# Mutating a minibinder against a cytochrome c biogenesis protein

The target is a cytochrome c biogenesis protein from Oceanospirillaceae, or possibly one domain of it.

Target sequence: MMKHWLFTLLLSVLVSTQASALEVGEALPQDLHQELFGDADVVYVVDFFAQWCVSCRIELPEINQLFNQLKDNSQVRFVGVDVDEDVAVAEAFQRSLGLEFPIVNDTQGRVIGAFAPLGMPALYYVVNGQIKGRRLGAIPHIDDVIRSDIQQLGVSL

Starting binder, 63 residues: DDDERYTFFIFNRKNKTLTAIFVDDDGNVYIRRRRGDDDDDDDDMRKRLRFMKDFSEEFFRPR

Here is the predicted structure of the unmutated complex.
Amino acid sequence: MMKHWLFTLLLSVLVSTQASALEVGEALPQDLHQELFGDADVVYVVDFFAQWCVSCRIELPEINQLFNQLKDNSQVRFVGVDVDEDVAVAEAFQRSLGLEFPIVNDTQGRVIGAFAPLGMPALYYVVNGQIKGRRLGAIPHIDDVIRSDIQQLGVSL
Amino acid sequence: DDDERYTFFIFNRKNKTLTAIFVDDDGNVYIRRRRGDDDDDDDDMRKRLRFMKDFSEEFFRPR
């Protein structure tokens, strides 16, 4: 019977299909979608940062100010992802900046590994478990940029 | 608002190169590059994070 060659080909194909970082239009893994980004028809602003990221330190106060301006808006949610491996470092950094939006301490890299950003700072827009946009690198006046981006995604400001 | 120190991390998809740039208070520019393997980019997220952290800590040391 030729079943052993067919199983070998199937295994090889399955192994070789694991390749890409998430791109705009792609879906998050279902577990991550349900755990962190579960509200339907809401724009999630997902910001990846770390204590060692100097440009993140400049952007985070602007993102925090925008969060406080928009926290009553039912169409948008903010999710910070702190990728420091040491939780004490992560929490001290967050306190030092007075960050008030929800933050996941991604000490094992599970969340950032699923997004696989091409650089830092990294910010994503997620709607219904799908990547709808991204911003990579240091961005002056990031609060104005996010405001414009979420309007393009249908948030009434 | 007037920040004199900057760190940038840019990944060039075409040549798979991660570039780290630091600009200090005096305006000196420091550049370091890491070339990724084509087959390992997604599996190398921890390596990219480690490179970015190590580069930042070389220039931003809290001692």

The site on the target includes the stretch from Q51 to I58, a helix bearing I112, and a loop running from A116 to P121. The binder's first strand forms backbone hydrogen bonds with that loop, while its helix lies against target W52 and I112.

All structures and binding effects here come from computation rather than experiment. Each round mutates the parent, the best design so far, and is judged against it.

## Round 1: R5G and T7S

Problem: What happens when R5G and T7S shrink two side chains in the binder's first strand?

Solution: The variant is expected to be a stronger binder and becomes the parent. Binder position 5 only grazes target V54 and I58, before and after. Binder T7 packs against target V54 and hydrogen-bonds to S55 through its own backbone. S7 keeps that bond and trades the packing for hydrogen bonds to the backbone of both residues, while binder F22 now rests on V54. Serine may fit this backbone better, though neither mutation is tested alone.

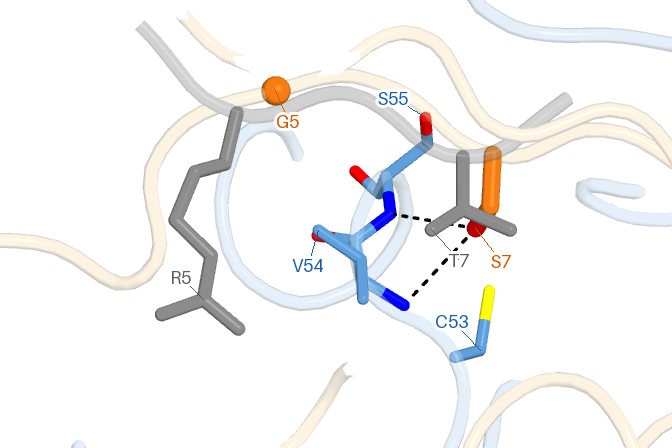
T7S and R5G near target C53, V54 and S55, with old side chains gray, new ones orange and target residues blue. Only one of the repeated predictions is pictured each time, with dashes for its possible hydrogen bonds; a bond that most other predictions lack is treated as absent in the text.

## Round 2: F11N and F60I

Problem: How does the binder fare with F11N in its first strand and F60I in a loop?

Solution: It is expected to be a weaker binder, so the parent stays. In the parent, F11 packs against target L118 and pairs with its backbone, whereas F60 only brushes target Q51 and R57. The variant cannot be placed reliably, but losing the nonpolar contact with L118 is a plausible cost.

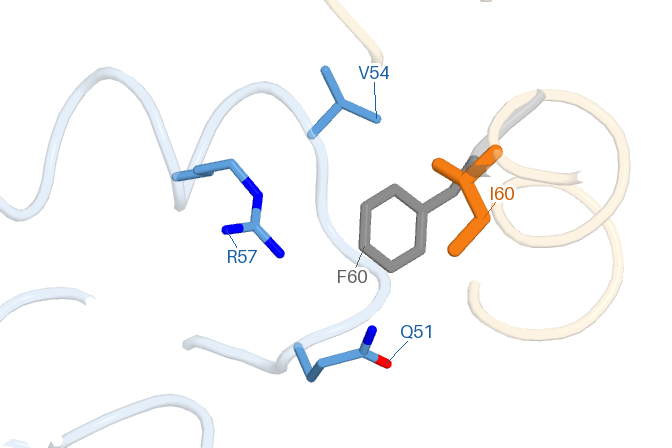
F60I near target Q51, V54 and R57, with the variant laid onto the parent's pose.

## Round 3: R48E and L49F

Problem: What do R48E and L49F do in the binder's helix?

Solution: A much weaker binder is expected, and both mutations are dropped. The parent's R48 hydrogen-bonds to the backbone of target P117, and its L49 nestles among target W52, V83 and I112. The variant's position is uncertain. Glutamate cannot donate hydrogen bonds as arginine does, and phenylalanine may be too bulky for the leucine's place.

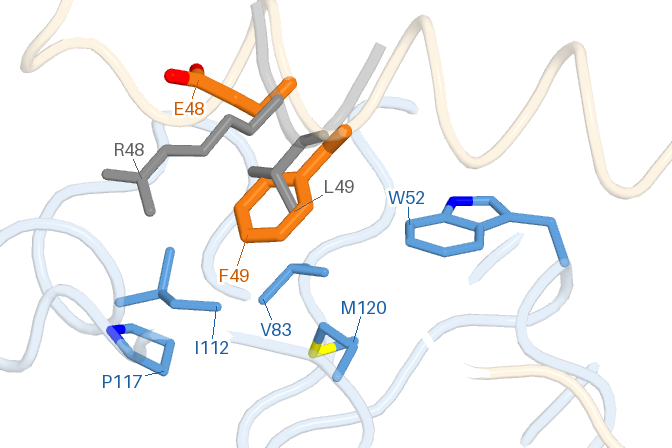
L49F and R48E with target W52, V83, I112, P117 and M120.

## Round 4: F9L and F11W

Problem: How do F9L and F11W, both in the first strand, affect the binder?

Solution: This pair is expected to make a weaker binder and is not kept. Binder positions 9 and 11 retain their backbone bonds to target M120 and L118, but F9's packing on target W52 and M120 disappears, as does F11's on L118. The binder shifts: its Y6 reaches target A138 and P140, and its S7 gains a hydrogen bond to target S55. These gains apparently do not cover the losses, which also include binder F22, M45 and M52 leaving target V54, A116 and M120, respectively.

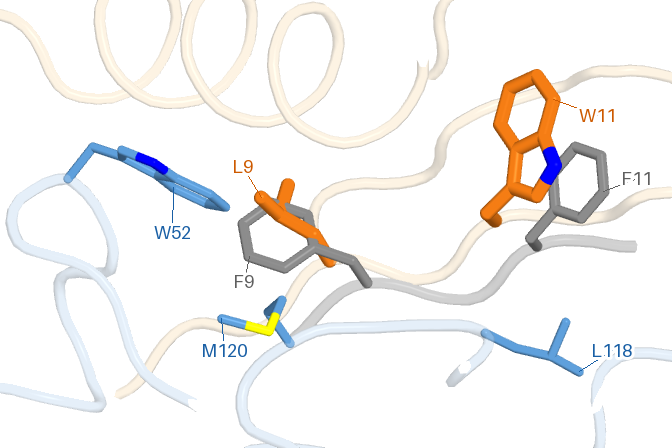
F9L and F11W with target W52, L118 and M120, the parent laid onto the new pose.

## Round 5: S7Y, I10N, R46H and R50K

Problem: What follows from S7Y and I10N in the first strand, plus R46H and R50K in the helix?

Solution: The parent stays, as the variant is expected to be a weaker binder. The parent's S7 bonds to the backbone of target V54 and S55, and its R46 to that of target Q108. Its I10 and R50 make little contact. No dependable model of the new complex emerges, but tyrosine may crowd the serine's place, and histidine may lack arginine's reach.

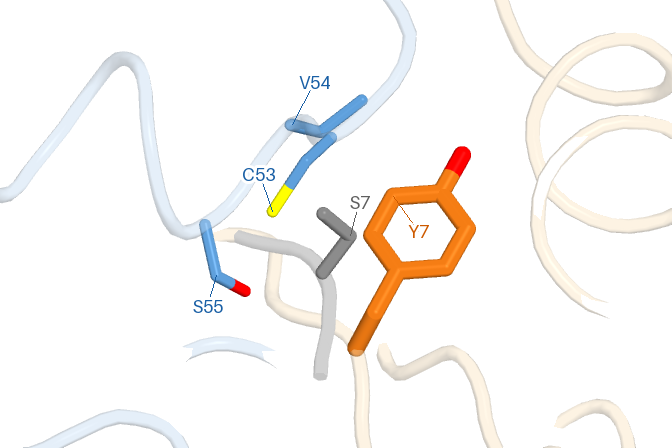
S7Y beside target C53, V54 and S55.

## Round 6: K53Q and S56D

Problem: K53Q and S56D make the binder's helix more negative. What is the effect?

Solution: The result is expected to be a weaker binder and is set aside. Binder K53 and S56 both lie against target W52, and S56 also hydrogen-bonds to its backbone. The new contacts are unclear, but a charged aspartate may sit poorly so close to the tryptophan.

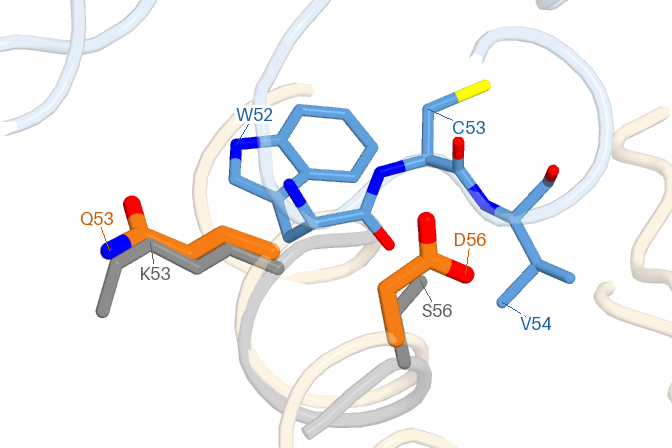
S56D and K53Q near target W52, C53 and V54, with the variant laid onto the parent's pose.

## Round 7: F9I and F60T

Problem: What if F9I and F60T replace aromatic rings in the first strand and a loop?

Solution: They are expected to give a weaker binder, and neither carries forward. Binder F9 packs against target W52 and M120, while binder F60 is peripheral. Branched isoleucine may not reproduce the ring's broad contact, although the variant's placement is too uncertain to show this.

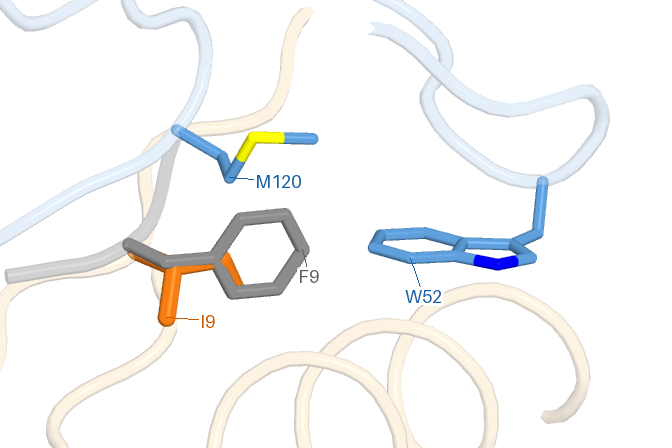
F9I with target W52 and M120, the variant laid onto the parent's pose.

## Round 8: D3L and L49A

Problem: How does D3L in a loop combine with L49A in the helix?

Solution: The variant is expected to be a much weaker binder and is discarded. Binder D3 scarcely reaches target V54, whereas binder L49 contacts target W52, V83 and I112. The new arrangement is unresolved, but alanine probably leaves that hydrophobic patch underfilled.

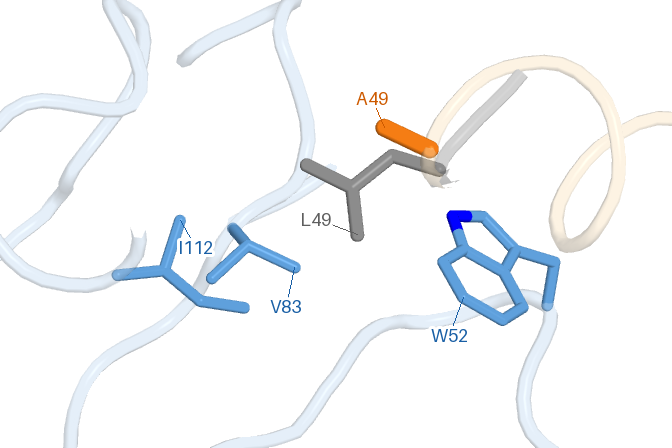
L49A with target W52, V83 and I112, the variant laid onto the parent's pose.

## Round 9: D3Q, F9T, M52L and F60E

Problem: What comes of D3Q and F60E in loops, F9T in the first strand and M52L in the helix?

Solution: A weaker binder is expected, leaving the parent unchanged. Binder F9 and M52 both pack against target W52 and M120, while binder D3 and F60 sit at the fringe. The variant has no trustworthy placement, but threonine and leucine may disrupt that shared nonpolar cluster.

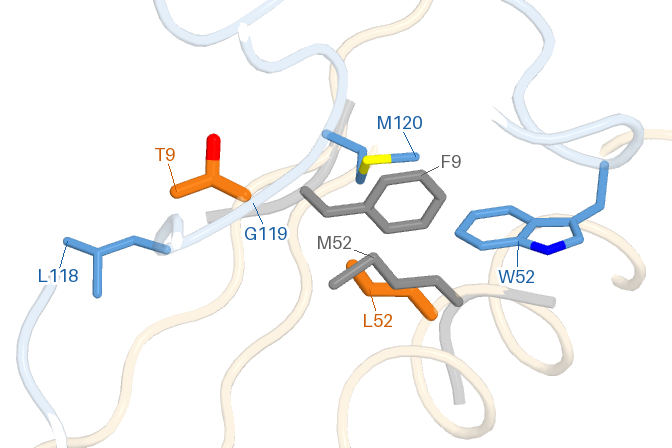
F9T and M52L with target W52, L118, G119 and M120.

## Round 10: G5N and M45E

Problem: How does the binder respond to G5N in the first strand and M45E in the helix?

Solution: It is expected to be a weaker binder, and the parent stands. Binder G5 makes only glancing contact, but binder M45 lies across target I112, A116 and P117. Where glutamate ends up is uncertain, though burying its charge on this nonpolar surface would probably be costly.

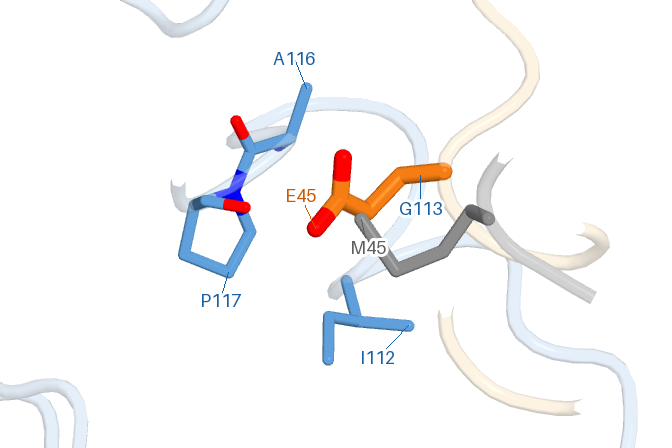
M45E with target I112, G113, A116 and P117, the variant laid onto the parent's pose.

## Round 11: F11I and R46P

Problem: What is the effect of F11I in the first strand together with R46P in the helix?

Solution: Neither is kept, because a weaker binder is expected. The parent's F11 packs and pairs with target L118, and its R46 bonds to the backbone of target Q108. With no reliable view of the variant, possible explanations are that isoleucine covers L118 less well or that proline disturbs the helix.

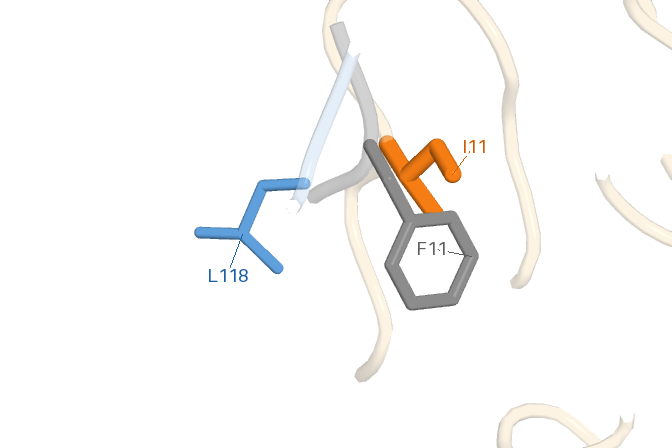
F11I beside target L118.

## Round 12: F9H and R13K

Problem: F9H keeps a ring in the first strand, and R13K keeps a positive charge in a loop. How do they fare?

Solution: The variant is expected to be a weaker binder, so the parent remains. Binder H9 keeps the contacts with target M120 and adds a backbone bond to target G119, but loses target W52. Binder R13 packs against target S20 and L118, whereas K13 only skims A19 and S20. Binder F11 also stops packing on L118, although binder Y6 gains target A138. The lost packing seems to outweigh the additions.

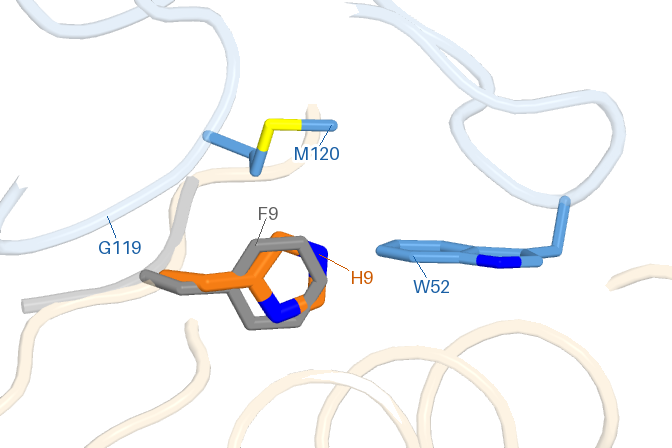
F9H with target W52, G119 and M120, the parent laid onto the new pose.

## Round 13: F22M and M45A

Problem: What do F22M in the second strand and M45A in the helix produce?

Solution: They are expected to yield a weaker binder and are dropped. The parent's F22 rests on target V54, and its M45 on target I112, A116 and P117. The variant's contacts cannot be assigned, but alanine is probably too short to cover methionine's patch.

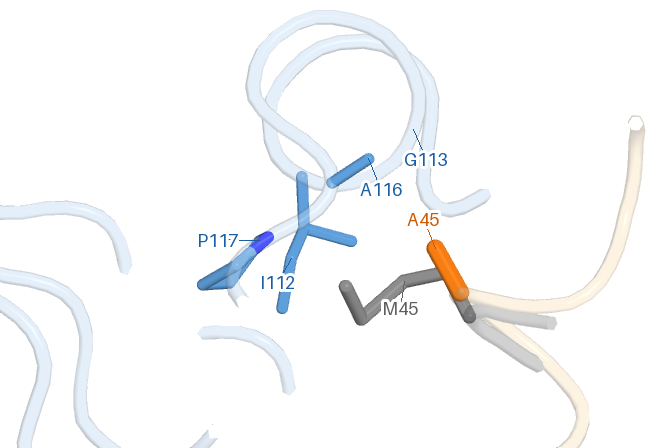
M45A with target I112, G113, A116 and P117.

## Round 14: E4I, G5V, F8Q and I10F

Problem: What happens with E4I in a loop and G5V, F8Q and I10F along the first strand?

Solution: This design is expected to be a much stronger binder and becomes the parent. Binder I4 packs against target V54, which E4 only grazes. Binder Q8 packs against target G137, whereas F8 merely skirts target M120, P121 and A138. Binder positions 5 and 10 remain marginal contacts. Elsewhere, binder Y6 gains target A138 and binder F22 leaves V54. A nonpolar partner for V54 and closer contact with G137 and A138 may explain the gain, but no single mutation can take the credit.

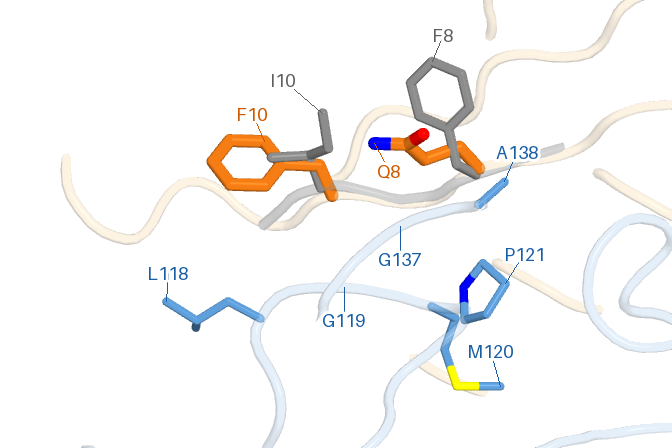
F8Q and I10F with target L118, G119, M120, P121, G137 and A138.

## Round 15: Y6Q and R35I

Problem: How do Y6Q in the first strand and R35I in the third affect the binder?

Solution: A stronger binder is expected, and both mutations carry forward. Binder Q6 packs against target A138 as Y6 does, and binder position 35 has no consistent target contact in either form. Binder Q8 now packs on A138 and hydrogen-bonds to its backbone, while binder F10 reaches target G137. The mutated residues' own contacts do not explain the gain, which may arise through these neighbors.

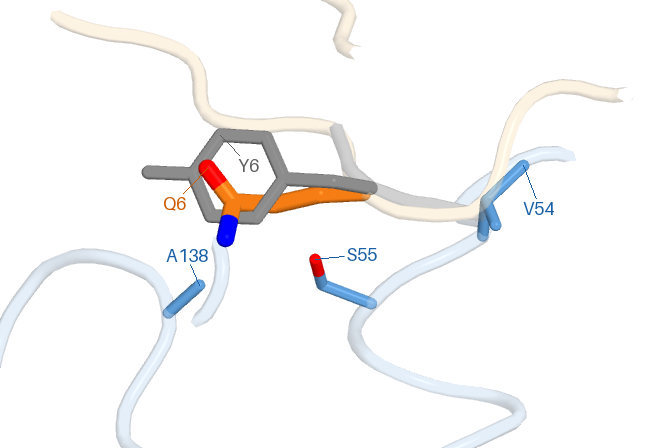
Y6Q with target V54, S55 and A138.

## Round 16: Q6H, S7V, L49V and S56I

Problem: What results from Q6H and S7V in the first strand with L49V and S56I in the helix?

Solution: The variant is expected to be a much weaker binder, and the parent is retained. The parent's Q6 touches target A138, its S7 and S56 hydrogen-bond to the target backbone, and its L49 sits among target W52, V83 and I112. The new complex is poorly defined. Both serine hydroxyls are gone and valine is shorter than leucine, so lost bonds and looser packing may both contribute.

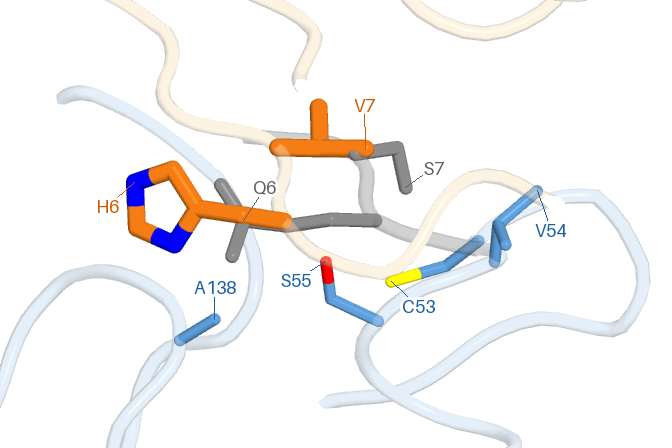
S7V and Q6H with target C53, V54, S55 and A138.

## The final design

The best design comes from round 15 and is expected to be a much stronger binder than the start. It carries E4I, R5V (by way of glycine), Y6Q, T7S, F8Q, I10F and R35I, and its interface is predicted with confidence.

Final binder: DDDIVQSQFFFNRKNKTLTAIFVDDDGNVYIRRRIGDDDDDDDDMRKRLRFMKDFSEEFFRPR

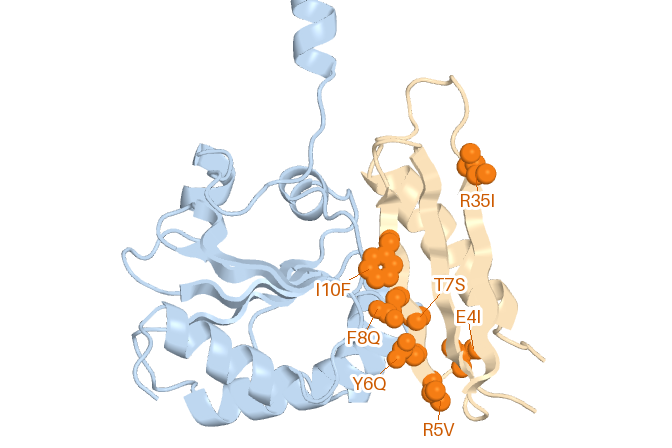
The final complex, with the target pale blue, the binder pale orange and side chains that differ from the start as orange spheres.

## What this target wants

The predictions favor a strand paired with the backbone of target L118 and M120, beside a helix covering target W52 and I112. Because mutations always come in groups, preferences at single positions are inferences.

Along the strand, they favor phenylalanine at binder positions 9 and 11, packing on target W52, M120 and L118, and a small serine at 7 for the backbone of target V54 and S55. The best design adds nonpolar I4 against target V54, with its Q6, Q8 and F10 along target G137 and A138.

In the helix, they favor leucine at binder position 49: every much weaker prediction involves replacing it, whether with something larger or smaller. Methionines at binder positions 45 and 52 supply flexible nonpolar packing, and binder K53 and S56 rest on target W52. Binder R48 bonds to the backbone of target P117, and binder R46 and R50 form salt bridges with target E85.

The predictions argue against resizing binder L49, replacing F9 or F11, shortening or charging M45, enlarging S7 or S56, and adding acidic side chains to the helix's contact face.